# Substitutions in a nanobody directed at a Trichonephila DEK C-terminal domain-containing protein

A helical glutamate, hydrogen-bonded to the backbone of the nanobody's CDR2 loop, was the most distinctive residue of the modelled site on this DEK C-terminal domain-containing protein from Trichonephila. All structures and binding outcomes described here were computed predictions, and none was measured experimentally.

Target sequence (possibly a single domain of the protein): MYKNALKEDLIRVVEELDGTVESSDTVAKLKTKIEKSSTFESDADFVKTLIKNYIDERVSRNERQATLEKQKIELAKLQLAQLEK

Starting nanobody (VHH): EVQLVESGGGLVKPGGSLRLSCAASGFTFRYYAMAWFRQAPGKEREFVSAIIAFRSTDYARSVKGRFTISRDNAKNSLYLQMNSLRAEDTAVYYCAAKSRFYGIGEVEEYDYWGQGTLVTVSS

This is the structural model for those sequences.
Amino acid sequence: MYKNALKEDLIRVVEELDGTVESSDTVAKLKTKIEKSSTFESDADFVKTLIKNYIDERVSRNERQATLEKQKIELAKLQLAQLEK
Amino acid sequence: EVQLVESGGGLVKPGGSLRLSCAASGFTFRYYAMAWFRQAPGKEREFVSAIIAFRSTDYARSVKGRFTISRDNAKNSLYLQMNSLRAEDTAVYYCAAKSRFYGIGEVEEYDYWGQGTLVTVSS
């Protein structure tokens, strides 16, 4: 259920499950907090879905940001070309 | 068949309160992000608030601090507590659901919609 999960994804999941996240928590500790949660004990499939959704949200956000940065660079190139004419 | 049925709309004076409800059926409610949108006459449908699971909430700037979104997964129900209502809050309020967490504020990203409940804030 943690395939492609980053530490930030696990932090968001622990916080959603009303767990405490400490600055020293490792990935392994965060996984343990998730798996020991009462929500995981009562509905593991929900927690698996939650992890996947936070991973997907991060990936989608990063892809959108990268696309916007490429568009800003292309606009700046066009604006510079106009000034040099 | 997926159904979202809003209720609790009505006429209320400025400064008043209303609580909207949305009854959901036909999908696994707890797996979905849920949201309220609203549409005033002559305007586009706009984001009001969303709740992803138990705790992750988001609010439009114009309602933050006045509206509280909540859900009860055991009852397959979504709620919107609206306090300190203003004339500009007058609109048809829609319940909406999506299975993915990205695009929470985007109307086009929602899979299911209710038919709406009218809220009128007037002296």

Numbering runs sequentially along each chain, without an antibody scheme. In the starting design, binder residues Ala53 to Ser56 gathered around that glutamate, target Glu16. In CDR1, Arg30 and Tyr31 lay against target Phe46, and Arg30 formed a salt bridge with target Asp43. CDR3 covered the target's helical surface from Leu50 to Ser60. Each round modified the incumbent, the best design up to that point.

## 1. R55Y

With R55Y, the binder was predicted to hold the target about as tightly as before. Binder Arg55 had formed a salt bridge with target Asp18. Tyrosine lost that bridge but kept the packing against Asp18 and the backbone hydrogen bond to target Glu16, against which it also packed. A new salt bridge between binder Glu106 and target Arg64 may have offered some compensation. The starting design remained the incumbent.

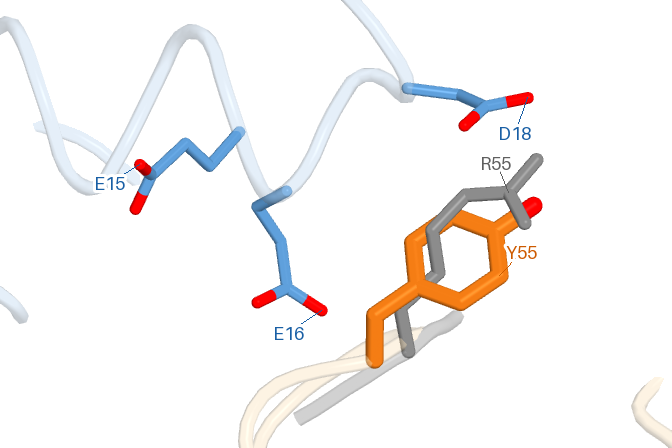
R55Y beside target Glu15, Glu16 and Asp18, with the old side chain in gray, the new one in orange and target residues in blue. In every panel, a dashed line is a polar contact in that particular model; only those that persist from model to model count as bonds in the text.

## 2. F101H

When F101H was introduced, the predicted effect on binding was impairment. Binder Phe101, in CDR3, had rested against target Leu50, Asn53, Tyr54 and Glu57, whereas the histidine variant could not be placed reliably. A smaller, more polar ring probably suited this partly hydrophobic patch less well. Phe101 was retained.

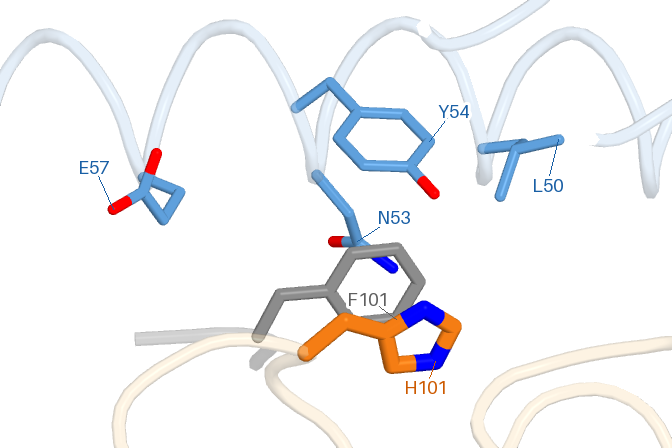
F101H with target Leu50, Asn53, Tyr54 and Glu57.

## 3. R100H

R100H increased the predicted affinity relative to the incumbent. Binder Arg100 had only grazed target Asn53, and histidine made no persistent target contact, although binder Ile52 now packed against target Tyr54. The contacts at position 100 did not explain the gain, which may have been indirect. R100H was carried forward.

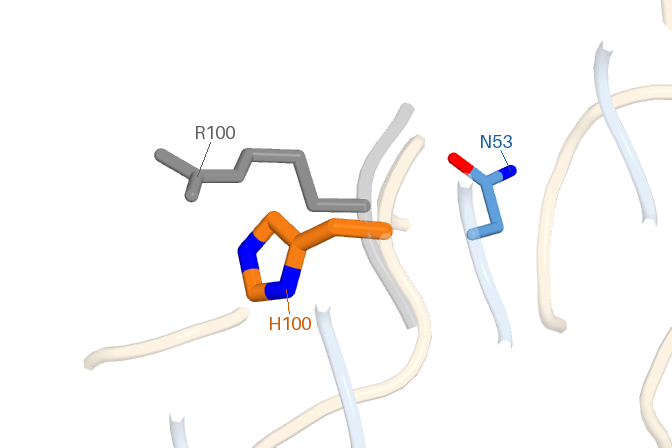
R100H with target Asn53.

## 4. A53M

For the A53M variant, binding was expected to be weaker than the incumbent's. Binder Ala53 had packed against target Glu16 and hydrogen-bonded to it through the backbone. With methionine, no dependable arrangement of the complex emerged, suggesting that CDR2, as it then stood, could not easily accommodate the longer side chain. The substitution was discarded.

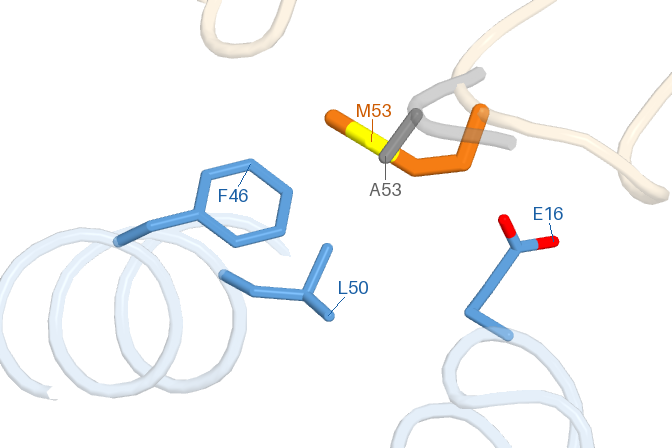
A53M with target Glu16, Phe46 and Leu50.

## 5. S99G

When S99G was modelled, the stability of the complex was essentially unaffected. The backbone hydrogen bond from binder Ser99 to target Asn53 gave way to a glancing contact. Binder Ile52 also lost its packing against target Tyr54, and binder Ala53 its backbone bond to target Glu16. These interactions seemed to contribute little on balance, and the incumbent stayed unchanged.

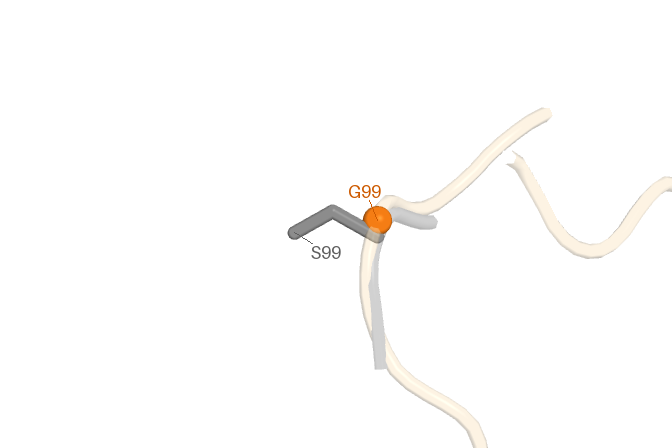
S99G, with no target residue near enough to be drawn.

## 6. Y31I

Variant Y31I had a higher predicted affinity than the incumbent. Binder Tyr31 had contacted target Phe46, while isoleucine reached both Phe46 and Thr49. In CDR3, Tyr102 exchanged its packing against target Glu57 for packing against Arg61 and Arg64, with a hydrogen bond to the latter. Binder Ile52 no longer packed against target Tyr54, and the backbone bond from binder Ala53 to target Glu16 disappeared. The gain could have reflected a better fit of the branched aliphatic side chain, the shift in CDR3, or both. Y31I joined R100H in the incumbent.

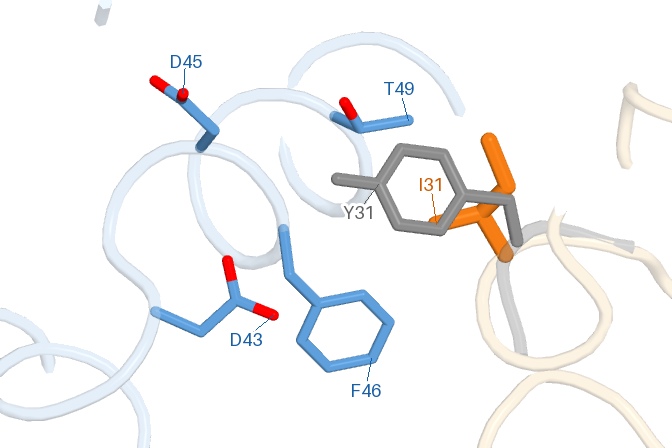
Y31I with target Asp43, Asp45, Phe46 and Thr49.

## 7. A53M

With A53M, now on the Y31I/R100H background, the binder was predicted to bind far less tightly. Binder Ala53 had still packed against target Glu16, and the methionine variant again lacked a reliable binding geometry. The change in CDR1 had apparently done nothing to accommodate the extra bulk, and alanine stayed.

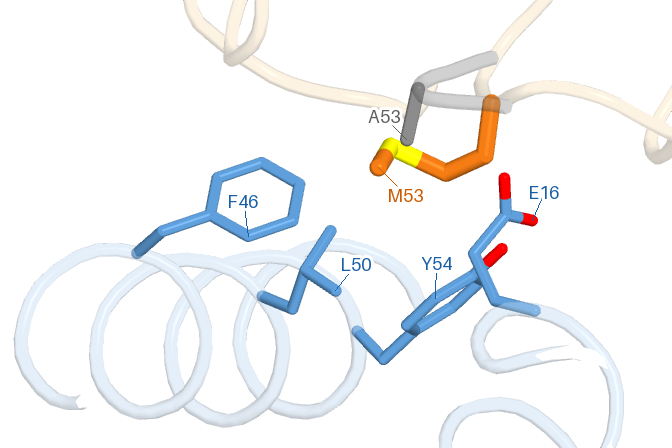
A53M laid onto the earlier design's pose, with target Glu16, Phe46, Leu50 and Tyr54.

## 8. I52L

On introduction of I52L, the computed verdict was impaired binding. Binder Ile52 had only brushed target Glu16 and Tyr54, and leucine packed more fully against Tyr54. However, binder Tyr102 lost its packing against target Arg61 and Arg64 and its hydrogen bond to Arg64. The local gain was plausibly outweighed by these losses in CDR3, and the incumbent stood.

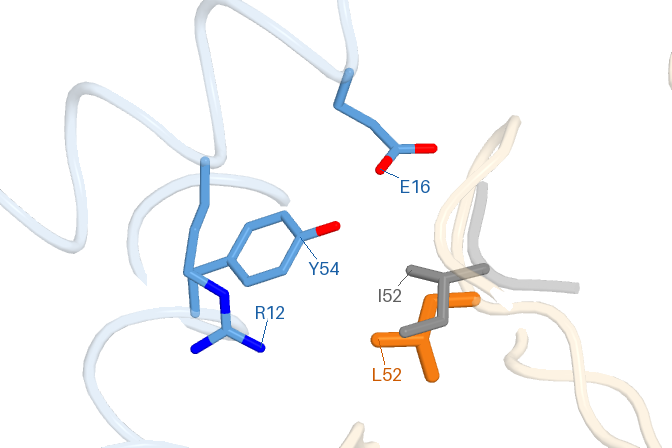
I52L with target Arg12, Glu16 and Tyr54.

## 9. R55G

R55G sharply decreased the predicted affinity relative to the incumbent. Binder Arg55 had provided a backbone hydrogen bond to target Glu16, together with packing and a salt bridge at target Asp18. The glycine variant could not be positioned with confidence. Removing the side chain presumably sacrificed the Asp18 contact and may also have loosened the loop. Arg55 was kept.

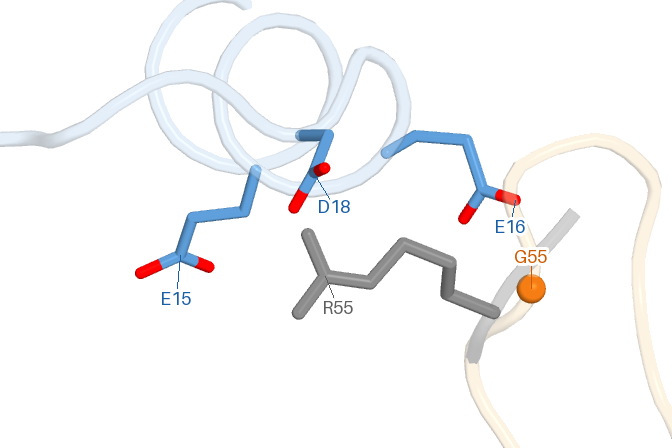
R55G laid onto the earlier design's pose, with target Glu15, Glu16 and Asp18.

## 10. R55N

For the R55N variant, binding was expected to be much weaker than the incumbent's. The contacts of binder Arg55 with target Glu16 and Asp18 gave way to an uncertain complex, and the variant was dropped. Because uncharged tyrosine had been tolerated in the starting design, loss of charge alone was an unlikely explanation. Asparagine, like glycine, was probably too small to cover this part of the target.

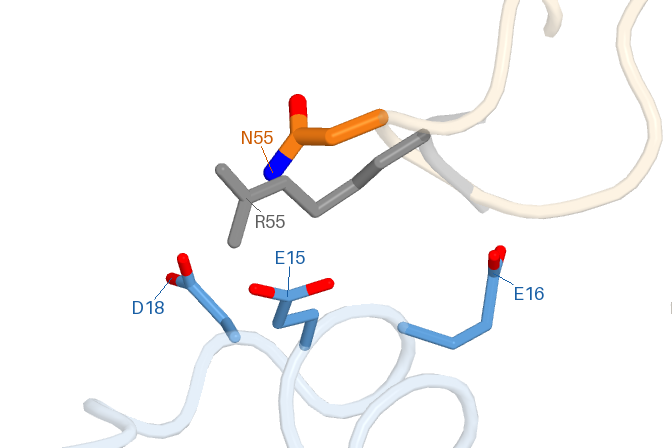
R55N laid onto the earlier design's pose, with target Glu15, Glu16 and Asp18.

## 11. F54L

When F54L was modelled, the complex was stabilized. Binder Phe54 had lain against target Glu16, Thr39 and Phe46. Leucine kept only the Phe46 packing and the backbone hydrogen bond to Glu16, while binder Ile31 lost its own contact with Phe46. The contacts therefore did not account for the improvement, although a smaller hydrophobic side chain may have fitted with less strain. F54L was carried forward.

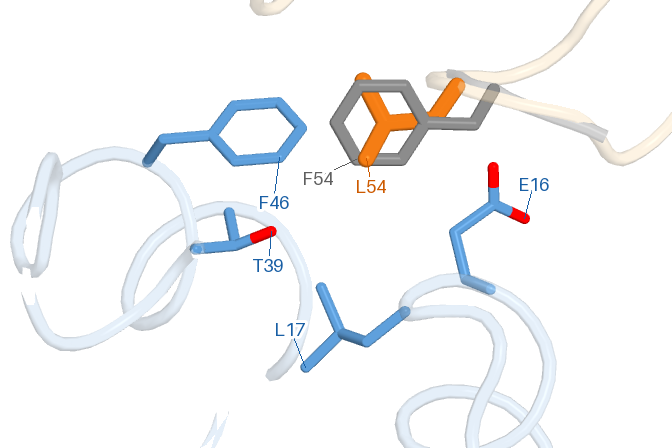
F54L with target Glu16, Leu17, Thr39 and Phe46.

## 12. F101A

Variant F101A had a far lower predicted affinity than the incumbent. The ring of binder Phe101 had spanned target Leu50, Asn53, Tyr54 and Glu57, and without it no trustworthy placement was found. A methyl group presumably left most of that surface uncovered. The incumbent was unchanged.

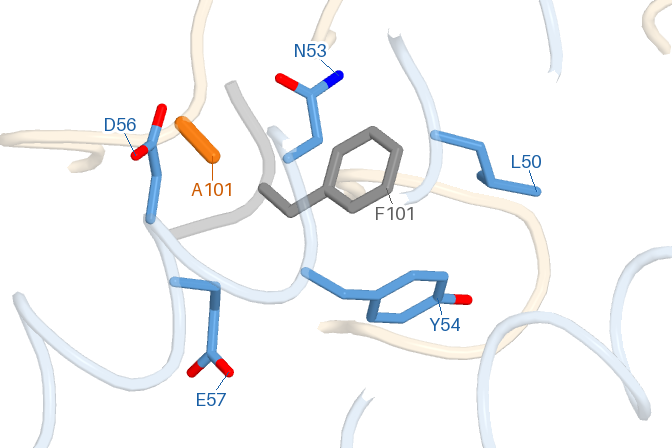
F101A with target Leu50, Asn53, Tyr54, Asp56 and Glu57.

## 13. Y102L

With Y102L, the modelled binder appeared to hold the target less tightly. Binder Tyr102 had extended along target Ser60, Arg61 and Arg64, whereas leucine contacted Asp56 and Ser60 and reached neither arginine. An aromatic ring can stack against arginine and a hydroxyl can accept its hydrogen bonds, which may explain the preference. Tyr102 was retained.

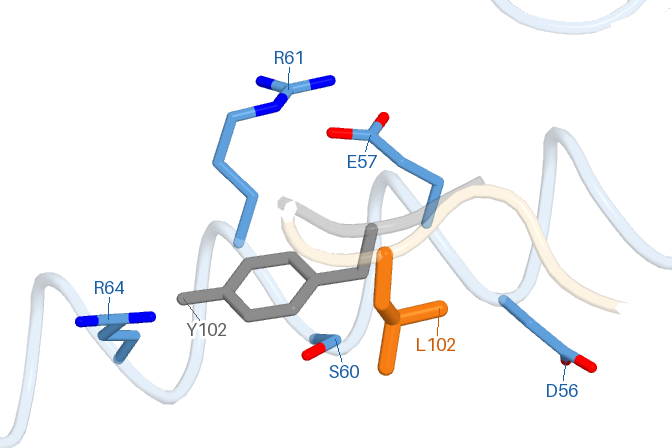
Y102L with target Asp56, Glu57, Ser60, Arg61 and Arg64.

## 14. R55G

When R55G was introduced into the incumbent carrying Leu54, the predicted result was severe impairment. Binder Arg55 had hydrogen-bonded with target Glu16, packed against Glu16 and Asp18, and paired with the charge of Asp18. Glycine again left the complex poorly defined, suggesting that the need for a large side chain persisted after the neighbouring change. Arginine stayed.

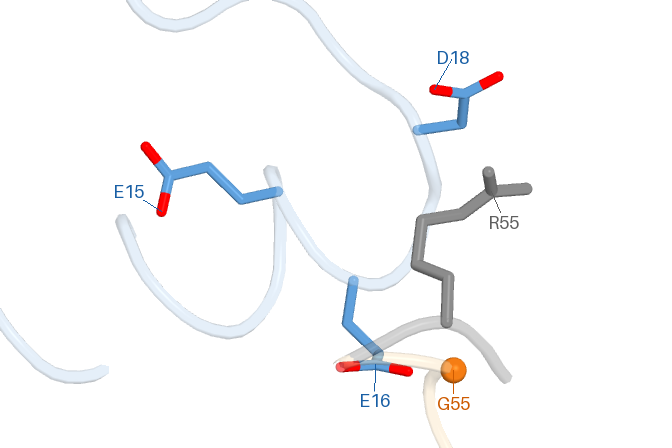
R55G laid onto the earlier design's pose, with target Glu15, Glu16 and Asp18.

## 15. F101V

F101V greatly decreased the computed affinity relative to the incumbent. Binder Phe101 had covered target Leu50, Asn53, Tyr54 and Glu57, but the valine variant had no convincing bound position and was set aside. Together with the histidine and alanine results, this implied that neither hydrophobicity nor a ring sufficed alone, and that the patch favoured a large nonpolar ring.

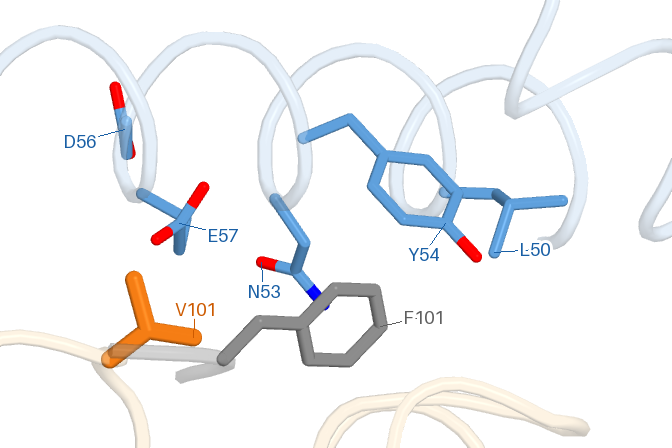
F101V with target Leu50, Asn53, Tyr54, Asp56 and Glu57.

## 16. I52L/A53M

For the I52L/A53M variant, binding was expected to be stronger than the incumbent's. Binder Leu52 packed against target Tyr54, which isoleucine had scarcely reached. Binder Met53 exchanged alanine's contact with target Glu16 for the largely hydrophobic surface of Phe46, Thr49 and Leu50. Binder Leu54 gained packing against target Glu16 and Leu17, while binder Ser56 lost its side-chain hydrogen bonds to target Glu16 and Tyr54.

Each substitution had been unfavourable alone, but only in designs carrying Phe54. The two may have cooperated, or the smaller Leu54 may have made room for them, so neither could be credited individually. Both were carried forward.

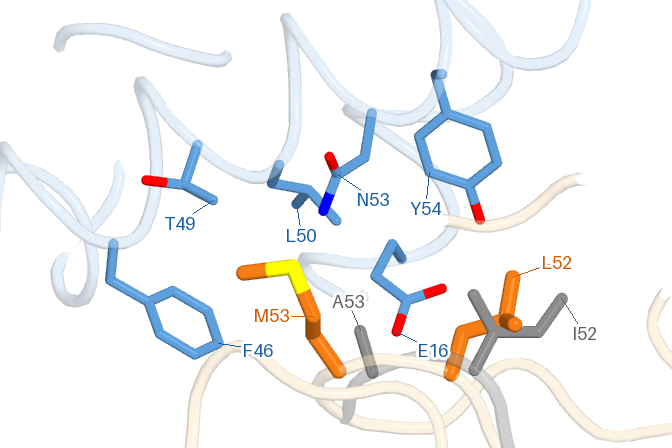
I52L/A53M with target Glu16, Phe46, Thr49, Leu50, Asn53 and Tyr54.

## The resulting design and the target's preferences

The best design overall was Y31I/I52L/A53M/F54L/R100H. It had a confidently modelled interface and was predicted to bind far better than the starting nanobody.

Final sequence: EVQLVESGGGLVKPGGSLRLSCAASGFTFRIYAMAWFRQAPGKEREFVSAILMLRSTDYARSVKGRFTISRDNAKNSLYLQMNSLRAEDTAVYYCAAKSHFYGIGEVEEYDYWGQGTLVTVSS

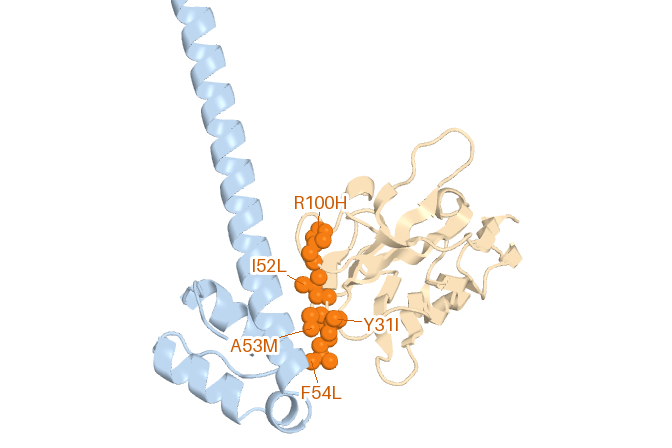
The whole final complex, with the target in pale blue, the binder in pale orange and side chains that differ from the start as orange spheres.

The predictions favoured a binder whose CDR2 backbone, at positions 54 to 56, hydrogen-bonded to target Glu16, with a large side chain at position 55 reaching target Asp18. Arginine served there, and tyrosine did about as well in the starting design. In CDR3, they favoured phenylalanine at 101 against target Leu50, Asn53, Tyr54 and Glu57, and tyrosine at 102 beside target Arg61 and Arg64. Histidine was preferred to arginine at 100, without a direct contact to explain it.

Around these anchors, the models preferred aliphatic side chains: binder Ile31 on target Thr49, and binder Leu52, Met53 and Leu54, taken as a set, over target Leu17, Phe46, Thr49, Leu50 and Tyr54. Binder Arg30 still paired with target Asp43 but was never varied. The predictions argued against glycine or asparagine at 55, smaller or more polar residues at 101, leucine at 102, and either Leu52 or Met53 introduced alone beside Phe54.